A methionine on a target helix, flanked by nonpolar side chains from the neighbouring strands, lay at the centre of the site covered by the starting nanobody (VHH). The target was an RNA-binding protein from a Candidatus Diapherotrites archaeon, or possibly one domain of it.

Target sequence: MCKVLVGKIVAIDGEFAIVDFRIAQKKAINKIANARLNDFVMVKGNLILEVLEKRQGKEMIEAQLQLARTEKKAKKKA

Starting nanobody: QVQLVETGGGLVQPGGSLRLSCTASGFTSSDDLMTWYRQAPGKQRELVAVIFSELGWENYTDSVRGRFTISRDNTKNMVYLQMNSLKPEDTAVYYCNVLSSTSWGQGTQVTVSS

In silico complex, binder last:
């Protein structure tokens, strides 16, 4: 299964939105969640699942970023 | 304010399994992000798993993804880490915490050795 990521909506384009995960941005389908600009969202694959409270979204993104930093150290060794 | 007690560590052979438990006393909320960290000798403490159980969200560092599972039982104020397919590089003291807390428990030692 694809992991669920947390990001922030930085642009809306019809049924799609651009989601900022801090280390990358990706286009995702917004027709289920109907997220708005600057919302924090959960994303699985290319689908936006739901809108998060601002505080919860920020904390989840920070945890996600900490995990990614650990991954970068491991890959540098390779 | 939160007090954390980690248990379940031990000595295990490579390929083995352990289940770590974390008892939280004091105030915790279903809105808290609960975490597991580990610290190997001479290394910095690193985040390995996080769970936000209210939304069913969990995430892992790539080195443990598919082998470790974090879970939480809010009714018992318990957090778990199921560790499968253990490797020597998993040897460390494991700590649970709330993401925003600066207080740490004693940790529980996991040693993976043939």
């Amino acid at each position: 299964m694809c992991k669920v990521l947390v990001g922030k909506i930085v642009a809306i384009d019809g049924e799609f939105a651009i989601v900022d995960f801090r280390i990358a941005q990706k286009k995702a389908i917004n027709k289920i969640a109907n997220a708005r600009l600057n919302d924090f969202v959960m994303v699985k694959g290319n689908l936006i699942l739901e809108v998060l409270e601002k505080r919860q979204g920020k904390e989840m993104i920070e945890a996600q970023l900490q995990l990614a930093r650990t991954e970068k150290k491991a890959k540098k060794k390779a | 304010q939160v007090q954390l007690v980690e248990t379940g560590g031990g000595l295990v052979q490579p390929g083995g399994s352990l289940r770590l438990s974390c008892t939280a006393s004091g105030f915790t909320s279903s809105d808290d992000l609960m975490t597991w960290y580990r610290q190997a000798p001479g290394k910095q403490r690193e985040l390995v798993a996080v769970i936000f159980s209210e939304l069913g969200w969990e995430n892992y560092t790539d080195s443990v993804r598919g082998r470790f599972t974090i879970s939480r039982d809010n009714t018992k104020n318990m957090v778990y880490l199921q560790m499968n397919s253990l490797k020597p590089e998993d040897t460390a003291v494991y700590y649970c915490n709330v993401l925003s807390s600066t207080s740490w428990g004693q940790g529980t030692q996991v040693t993976v050795s043939s």

All structures and outcomes came from prediction, and no affinity was measured. Residues are numbered sequentially along each chain, without an antibody scheme. Each mutant was made from, and compared with, the working design, the best nanobody up to that point.

## Mutant 1: F52N

Phe52, in the binder's CDR2, rested against target Gln56 and the central methionine, Met60. With asparagine there, computed binding went down. No reliable pose emerged, possibly because a short polar amide covers methionine poorly.

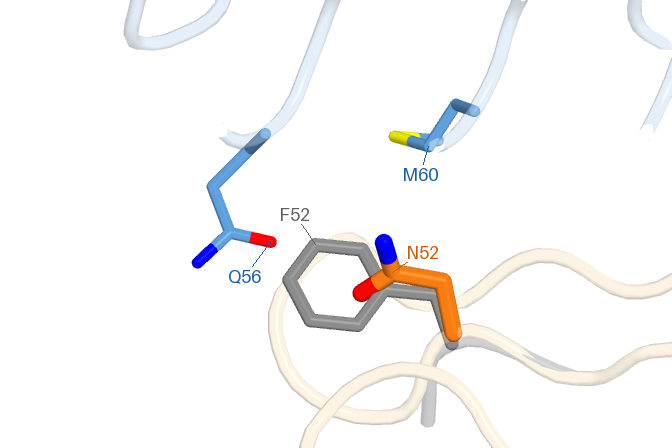
F52N overlaid on the earlier pose, with the old side chain gray, the new one orange, and target Gln56 and Met60 blue. Each close-up shows one of several predicted models, with close polar atoms joined by dashes; only those that persist from model to model count as bonds in the text.

## Mutant 2: L33M/F52N/L55A

Binder Leu33 (CDR1), Phe52 and Leu55 (CDR2) all touched target Met60, and also reached Glu59, Gln56 and Met42, respectively. The mutant underperformed in silico and could not be placed with confidence. Thinner nonpolar cover around Met60 was a plausible cause.

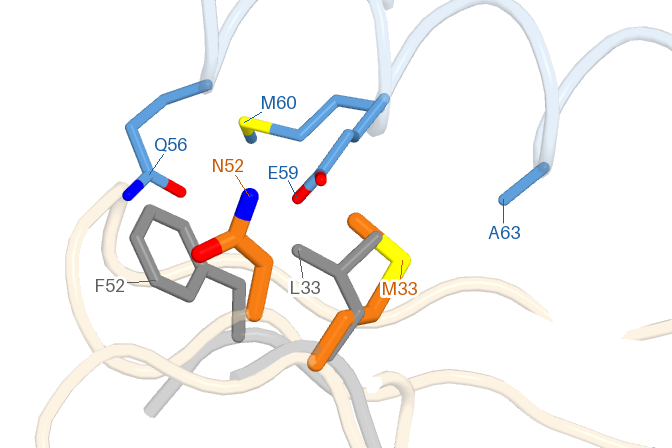
L33M and F52N on the earlier pose, beside target Gln56, Glu59, Met60 and Ala63.

## Mutant 3: L33I/E58T/L99F

Leu33 contacted target Glu59 and Met60, and Leu99 in CDR3 met Glu59 and Ala63; binder Glu58 had no steady partner. Computed binding fell. The pose was uncertain, leaving no contacts to show which change was responsible.

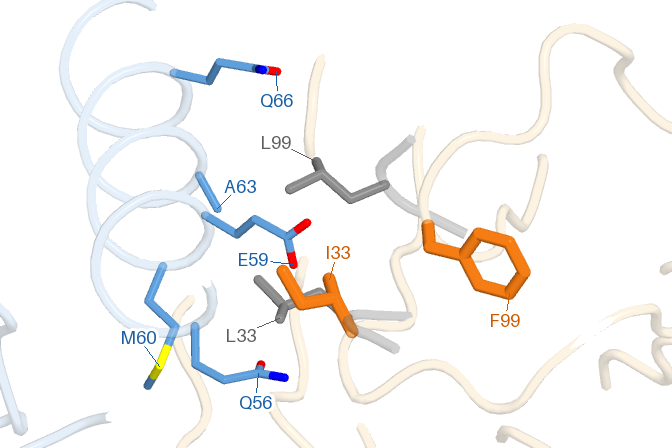
L99F and L33I on the earlier pose, near target Glu59, Met60, Ala63 and Gln66.

## Mutant 4: N59S

The binder's Asn59, in CDR2, lay against Leu67 on the target helix. Serine underperformed in silico. No dependable complex was predicted, and the shorter side chain may have failed to reach the leucine.

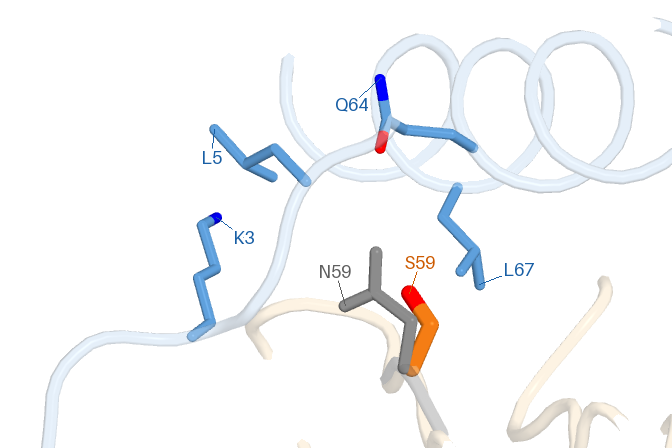
N59S on the earlier pose, with target Lys3, Leu5, Gln64 and Leu67.

## Mutant 5: L99P

Proline replaced the CDR3 leucine that touched target Glu59 and Ala63. Computed binding dropped, and the pose became uncertain. Proline has little reach and restricts the backbone, either of which could have disturbed this contact.

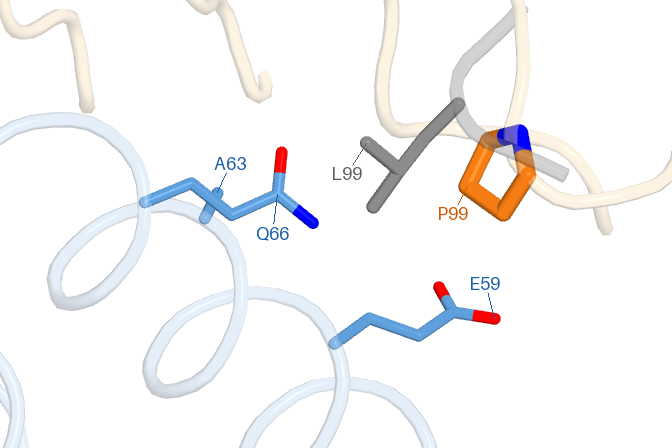
L99P beside target Glu59, Ala63 and Gln66.

## Mutant 6: D31Q/F52L/W57V

Asp31 in CDR1 grazed target Gln56, while Phe52 covered Gln56 and Met60. Trp57 in CDR2 sat against target Val4, Val6 and Met60 and hydrogen-bonded to the Val4 backbone. This combination underperformed in silico, with no trustworthy pose. Losing the large indole was a likely contributor, although it was not isolated here.

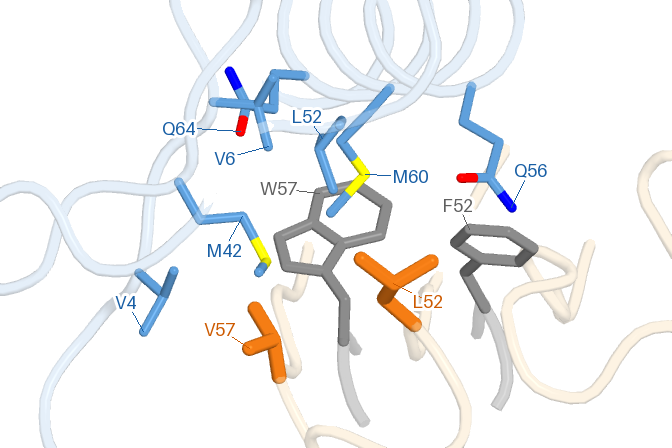
W57V and F52L among target residues including Val4, Val6, Gln56 and Met60.

## Mutant 7: D31S/V50I/W57N

These changes altered Asp31 near target Gln56, Val50 (CDR2) against target Ala63, and Trp57 on the Val4, Val6 and Met60 patch. Computed binding declined, and no clear placement was found. Asparagine can form hydrogen bonds but probably offered too little nonpolar surface; the other changes may also have mattered.

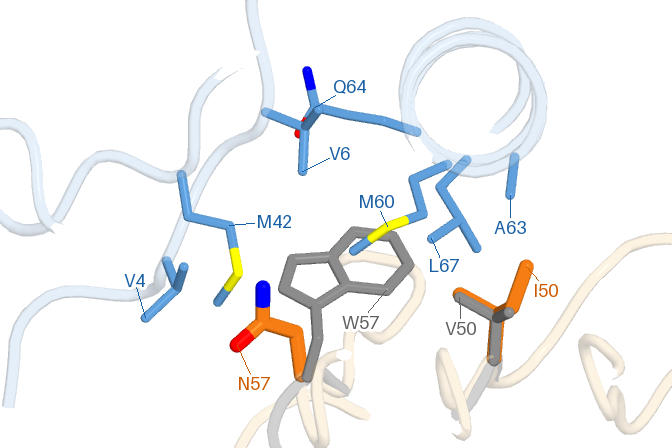
W57N and V50I on the earlier pose, near target Val4, Val6, Met60, Ala63 and Leu67.

## Mutant 8: F52V/N59I/L99Y

All three original residues faced the target helix: Phe52 at Gln56 and Met60, Asn59 at Leu67, and Leu99 at Glu59 and Ala63. In silico, the mutant underperformed the working design. Without a reliable pose, the loss could not be traced to any one change.

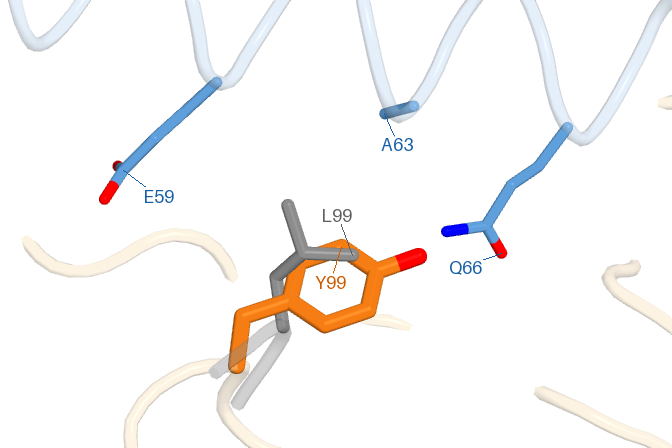
L99Y on the earlier pose, facing target Glu59, Ala63 and Gln66.

## Mutant 9: W57Y

Another aromatic residue replaced Trp57, which had bonded to the target's Val4 backbone and touched Val4, Val6 and Met60. Computed binding went down, leaving the pose unresolved. This single change suggested that aromaticity was insufficient, and that the indole's size or hydrogen-bond geometry mattered.

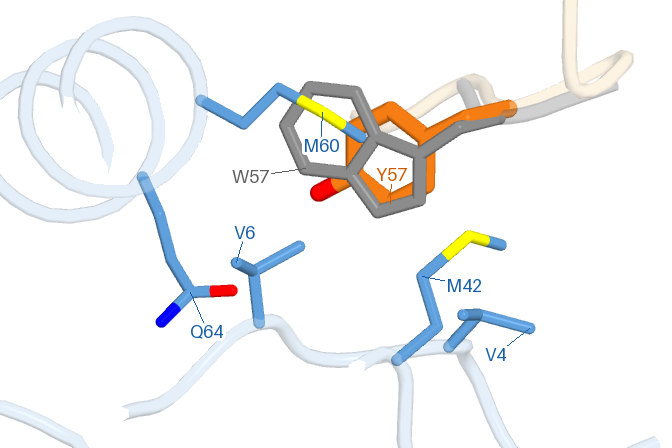
W57Y on the earlier pose, with target Val4, Val6, Met42 and Met60.

## Mutant 10: L33M/W57I

Leu33 bordered target Glu59 and Met60, and Trp57 spanned Val4, Val6 and Met60. The double mutant underperformed in silico and gave no convincing complex. Isoleucine presumably could not replace the broad ring, though a cost from L33M was not excluded.

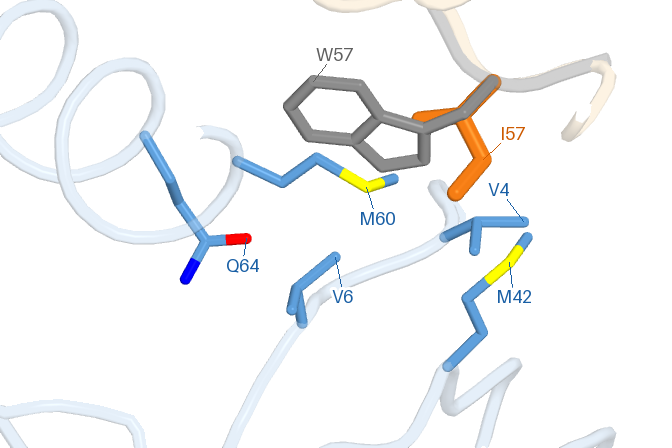
W57I on the earlier pose, with target Val4, Val6, Met42 and Met60.

## Mutant 11: T28I

Thr28 in CDR1 made no lasting contact with the target. Computed binding was essentially unchanged, so the starting nanobody remained the working design. Ile28 also found no steady partner, which probably explained the result, although binder Leu55 lost contact with target Met60.

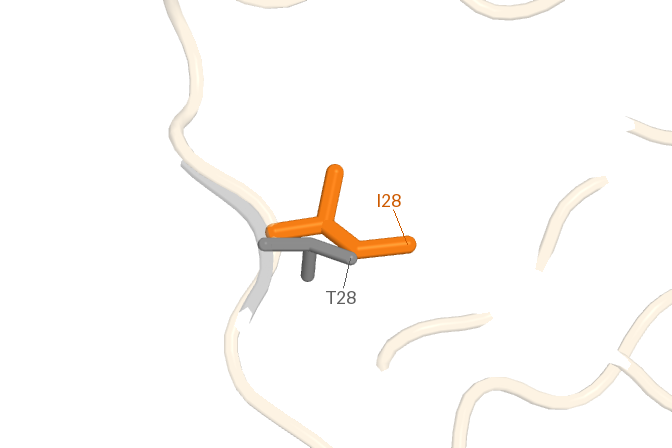
T28I, with no target residue close enough to draw.

## Mutant 12: L99F

Leu99, next to target Glu59 and Ala63, was the only residue changed. Computed binding went up, and this mutant became the working design. Phe99 kept both contacts and added Glu62 and Gln66, suggesting that a broad ring covered more of the helix. Elsewhere, binder Leu33 lost target Met60, and binder Val50 lost target Ala63. The decline in mutant 3 therefore seemed to involve its accompanying changes.

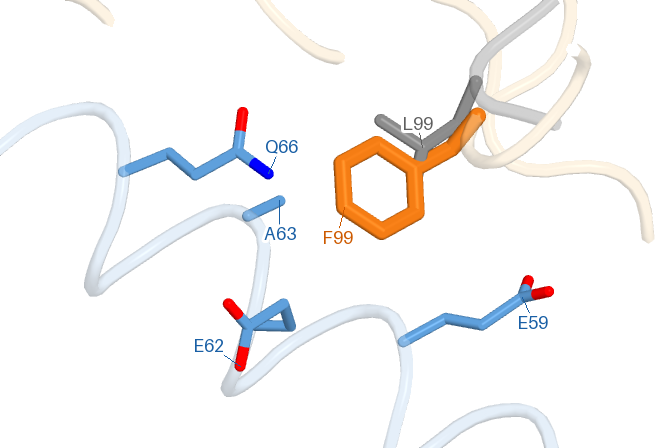
L99F against target Glu59, Glu62, Ala63 and Gln66.

## Mutant 13: L55Y/W57I

In the working design, Leu55 touched target Met42, while Trp57 contacted Val4, Val6, Met42 and Met60 and retained its hydrogen bond. Computed binding fell sharply. No pose was credible, consistent with every earlier loss of Trp57, though a bulky Tyr55 might have added crowding.

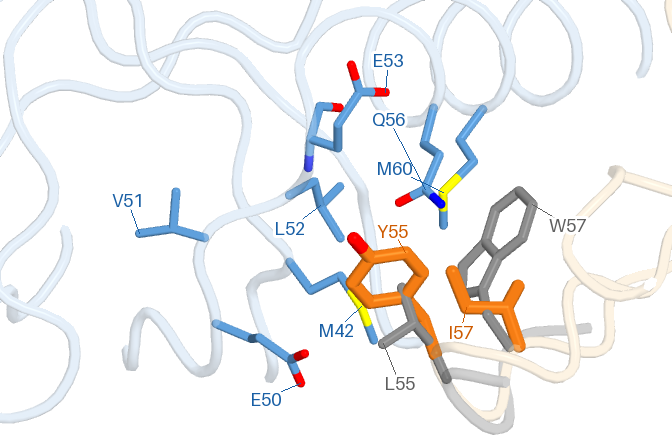
W57I and L55Y on the earlier pose, near target residues including Met42, Leu52, Gln56 and Met60.

## Mutant 14: F52M

Methionine replaced the Phe52 ring lying over target Gln56 and Met60. The mutant outperformed the working design in silico and was carried forward. Met52 held the same partners, and binder Leu55 gained target Leu52. Unlike asparagine, methionine preserved nonpolar character, and its flexibility may have let neighbouring residues settle.

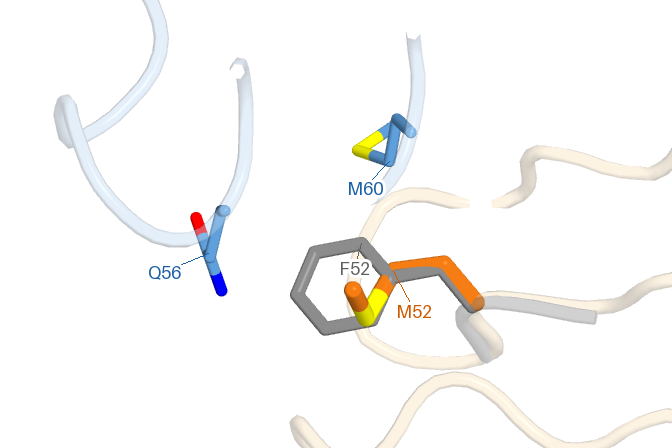
F52M beside target Gln56 and Met60.

## Mutant 15: D31S/L55V/E58T

Asp31 brushed target Gln56, Leu55 lay against target Met42, Leu52 and Met60, and binder Glu58 lacked a stable contact. Computed binding rose, and all three changes were kept. Contacts at these positions stayed the same, while framework Arg65 gained one with target Lys3. The contacts did not clearly explain the improvement.

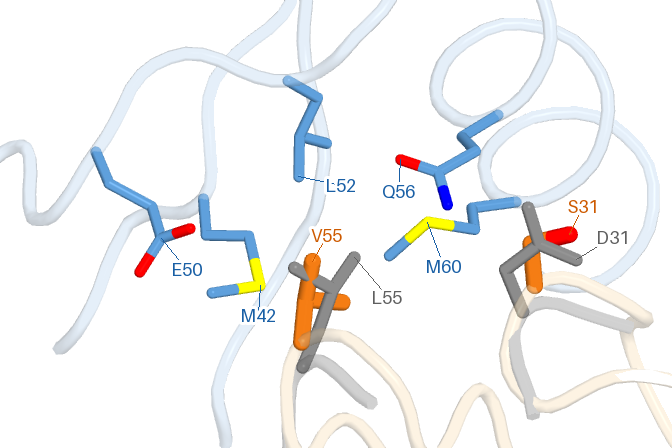
L55V and D31S with target Met42, Glu50, Leu52, Gln56 and Met60.

## Mutant 16: E54K/F99W

Glu54 in CDR2 hydrogen-bonded to target Gln56, and Phe99 covered Glu59, Glu62, Ala63 and Gln66. This mutant outperformed the working design in silico and replaced it. Lys54 only skimmed Gln56, whereas Trp99 retained all of the phenylalanine's partners. A larger ring or better charge balance near the target's glutamates might have helped, but neither change was tested alone.

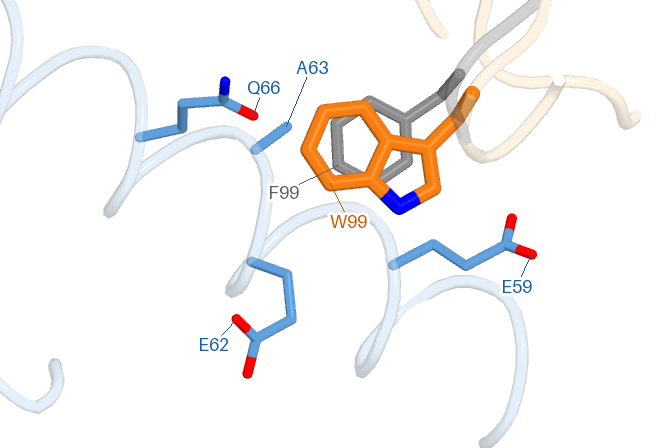
F99W against target Glu59, Glu62, Ala63 and Gln66.

## The resulting design

Mutant 16 was the best design overall. It carried D31S/F52M/E54K/L55V/E58T/L99W, far outperformed the starting nanobody in silico, and had a confidently predicted interface.

Final sequence: QVQLVETGGGLVQPGGSLRLSCTASGFTSSSDLMTWYRQAPGKQRELVAVIMSKVGWTNYTDSVRGRFTISRDNTKNMVYLQMNSLKPEDTAVYYCNVWSSTSWGQGTQVTVSS

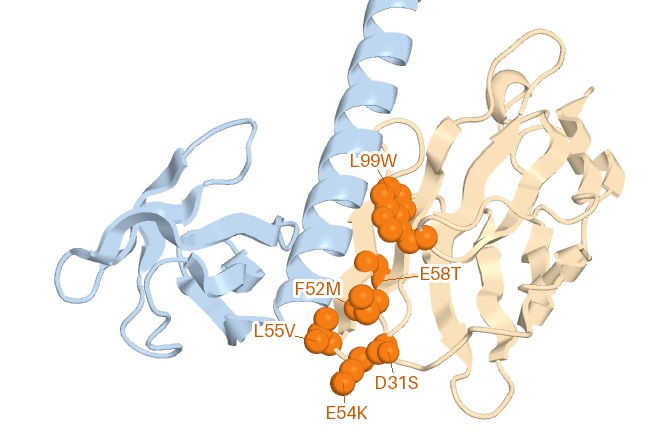
The final complex, with the target pale blue, the binder pale orange, and side chains differing from the start as orange spheres.

The predictions favored a largely nonpolar surface around target Met60. Binder Trp57 appeared central, covering Val4, Val6, Met42 and Met60 while hydrogen-bonding to the target backbone. Beside it, position 52 did best with flexible, nonpolar methionine, and position 55 accommodated leucine or valine. Position 99 favored phenylalanine or tryptophan along the helix from Glu59 to Gln66. Binder Asn59 and framework Glu46, Leu47, Thr61, Asp62 and Arg65 extended the interface over target Gln66 to Glu71, although the framework was never varied.

The predictions argued against replacing Trp57, even with tyrosine, and against asparagine at 52, serine at 59 or proline at 99. Changes at binder positions 33 and 50 appeared only in underperforming combinations, so their individual effects remained unknown.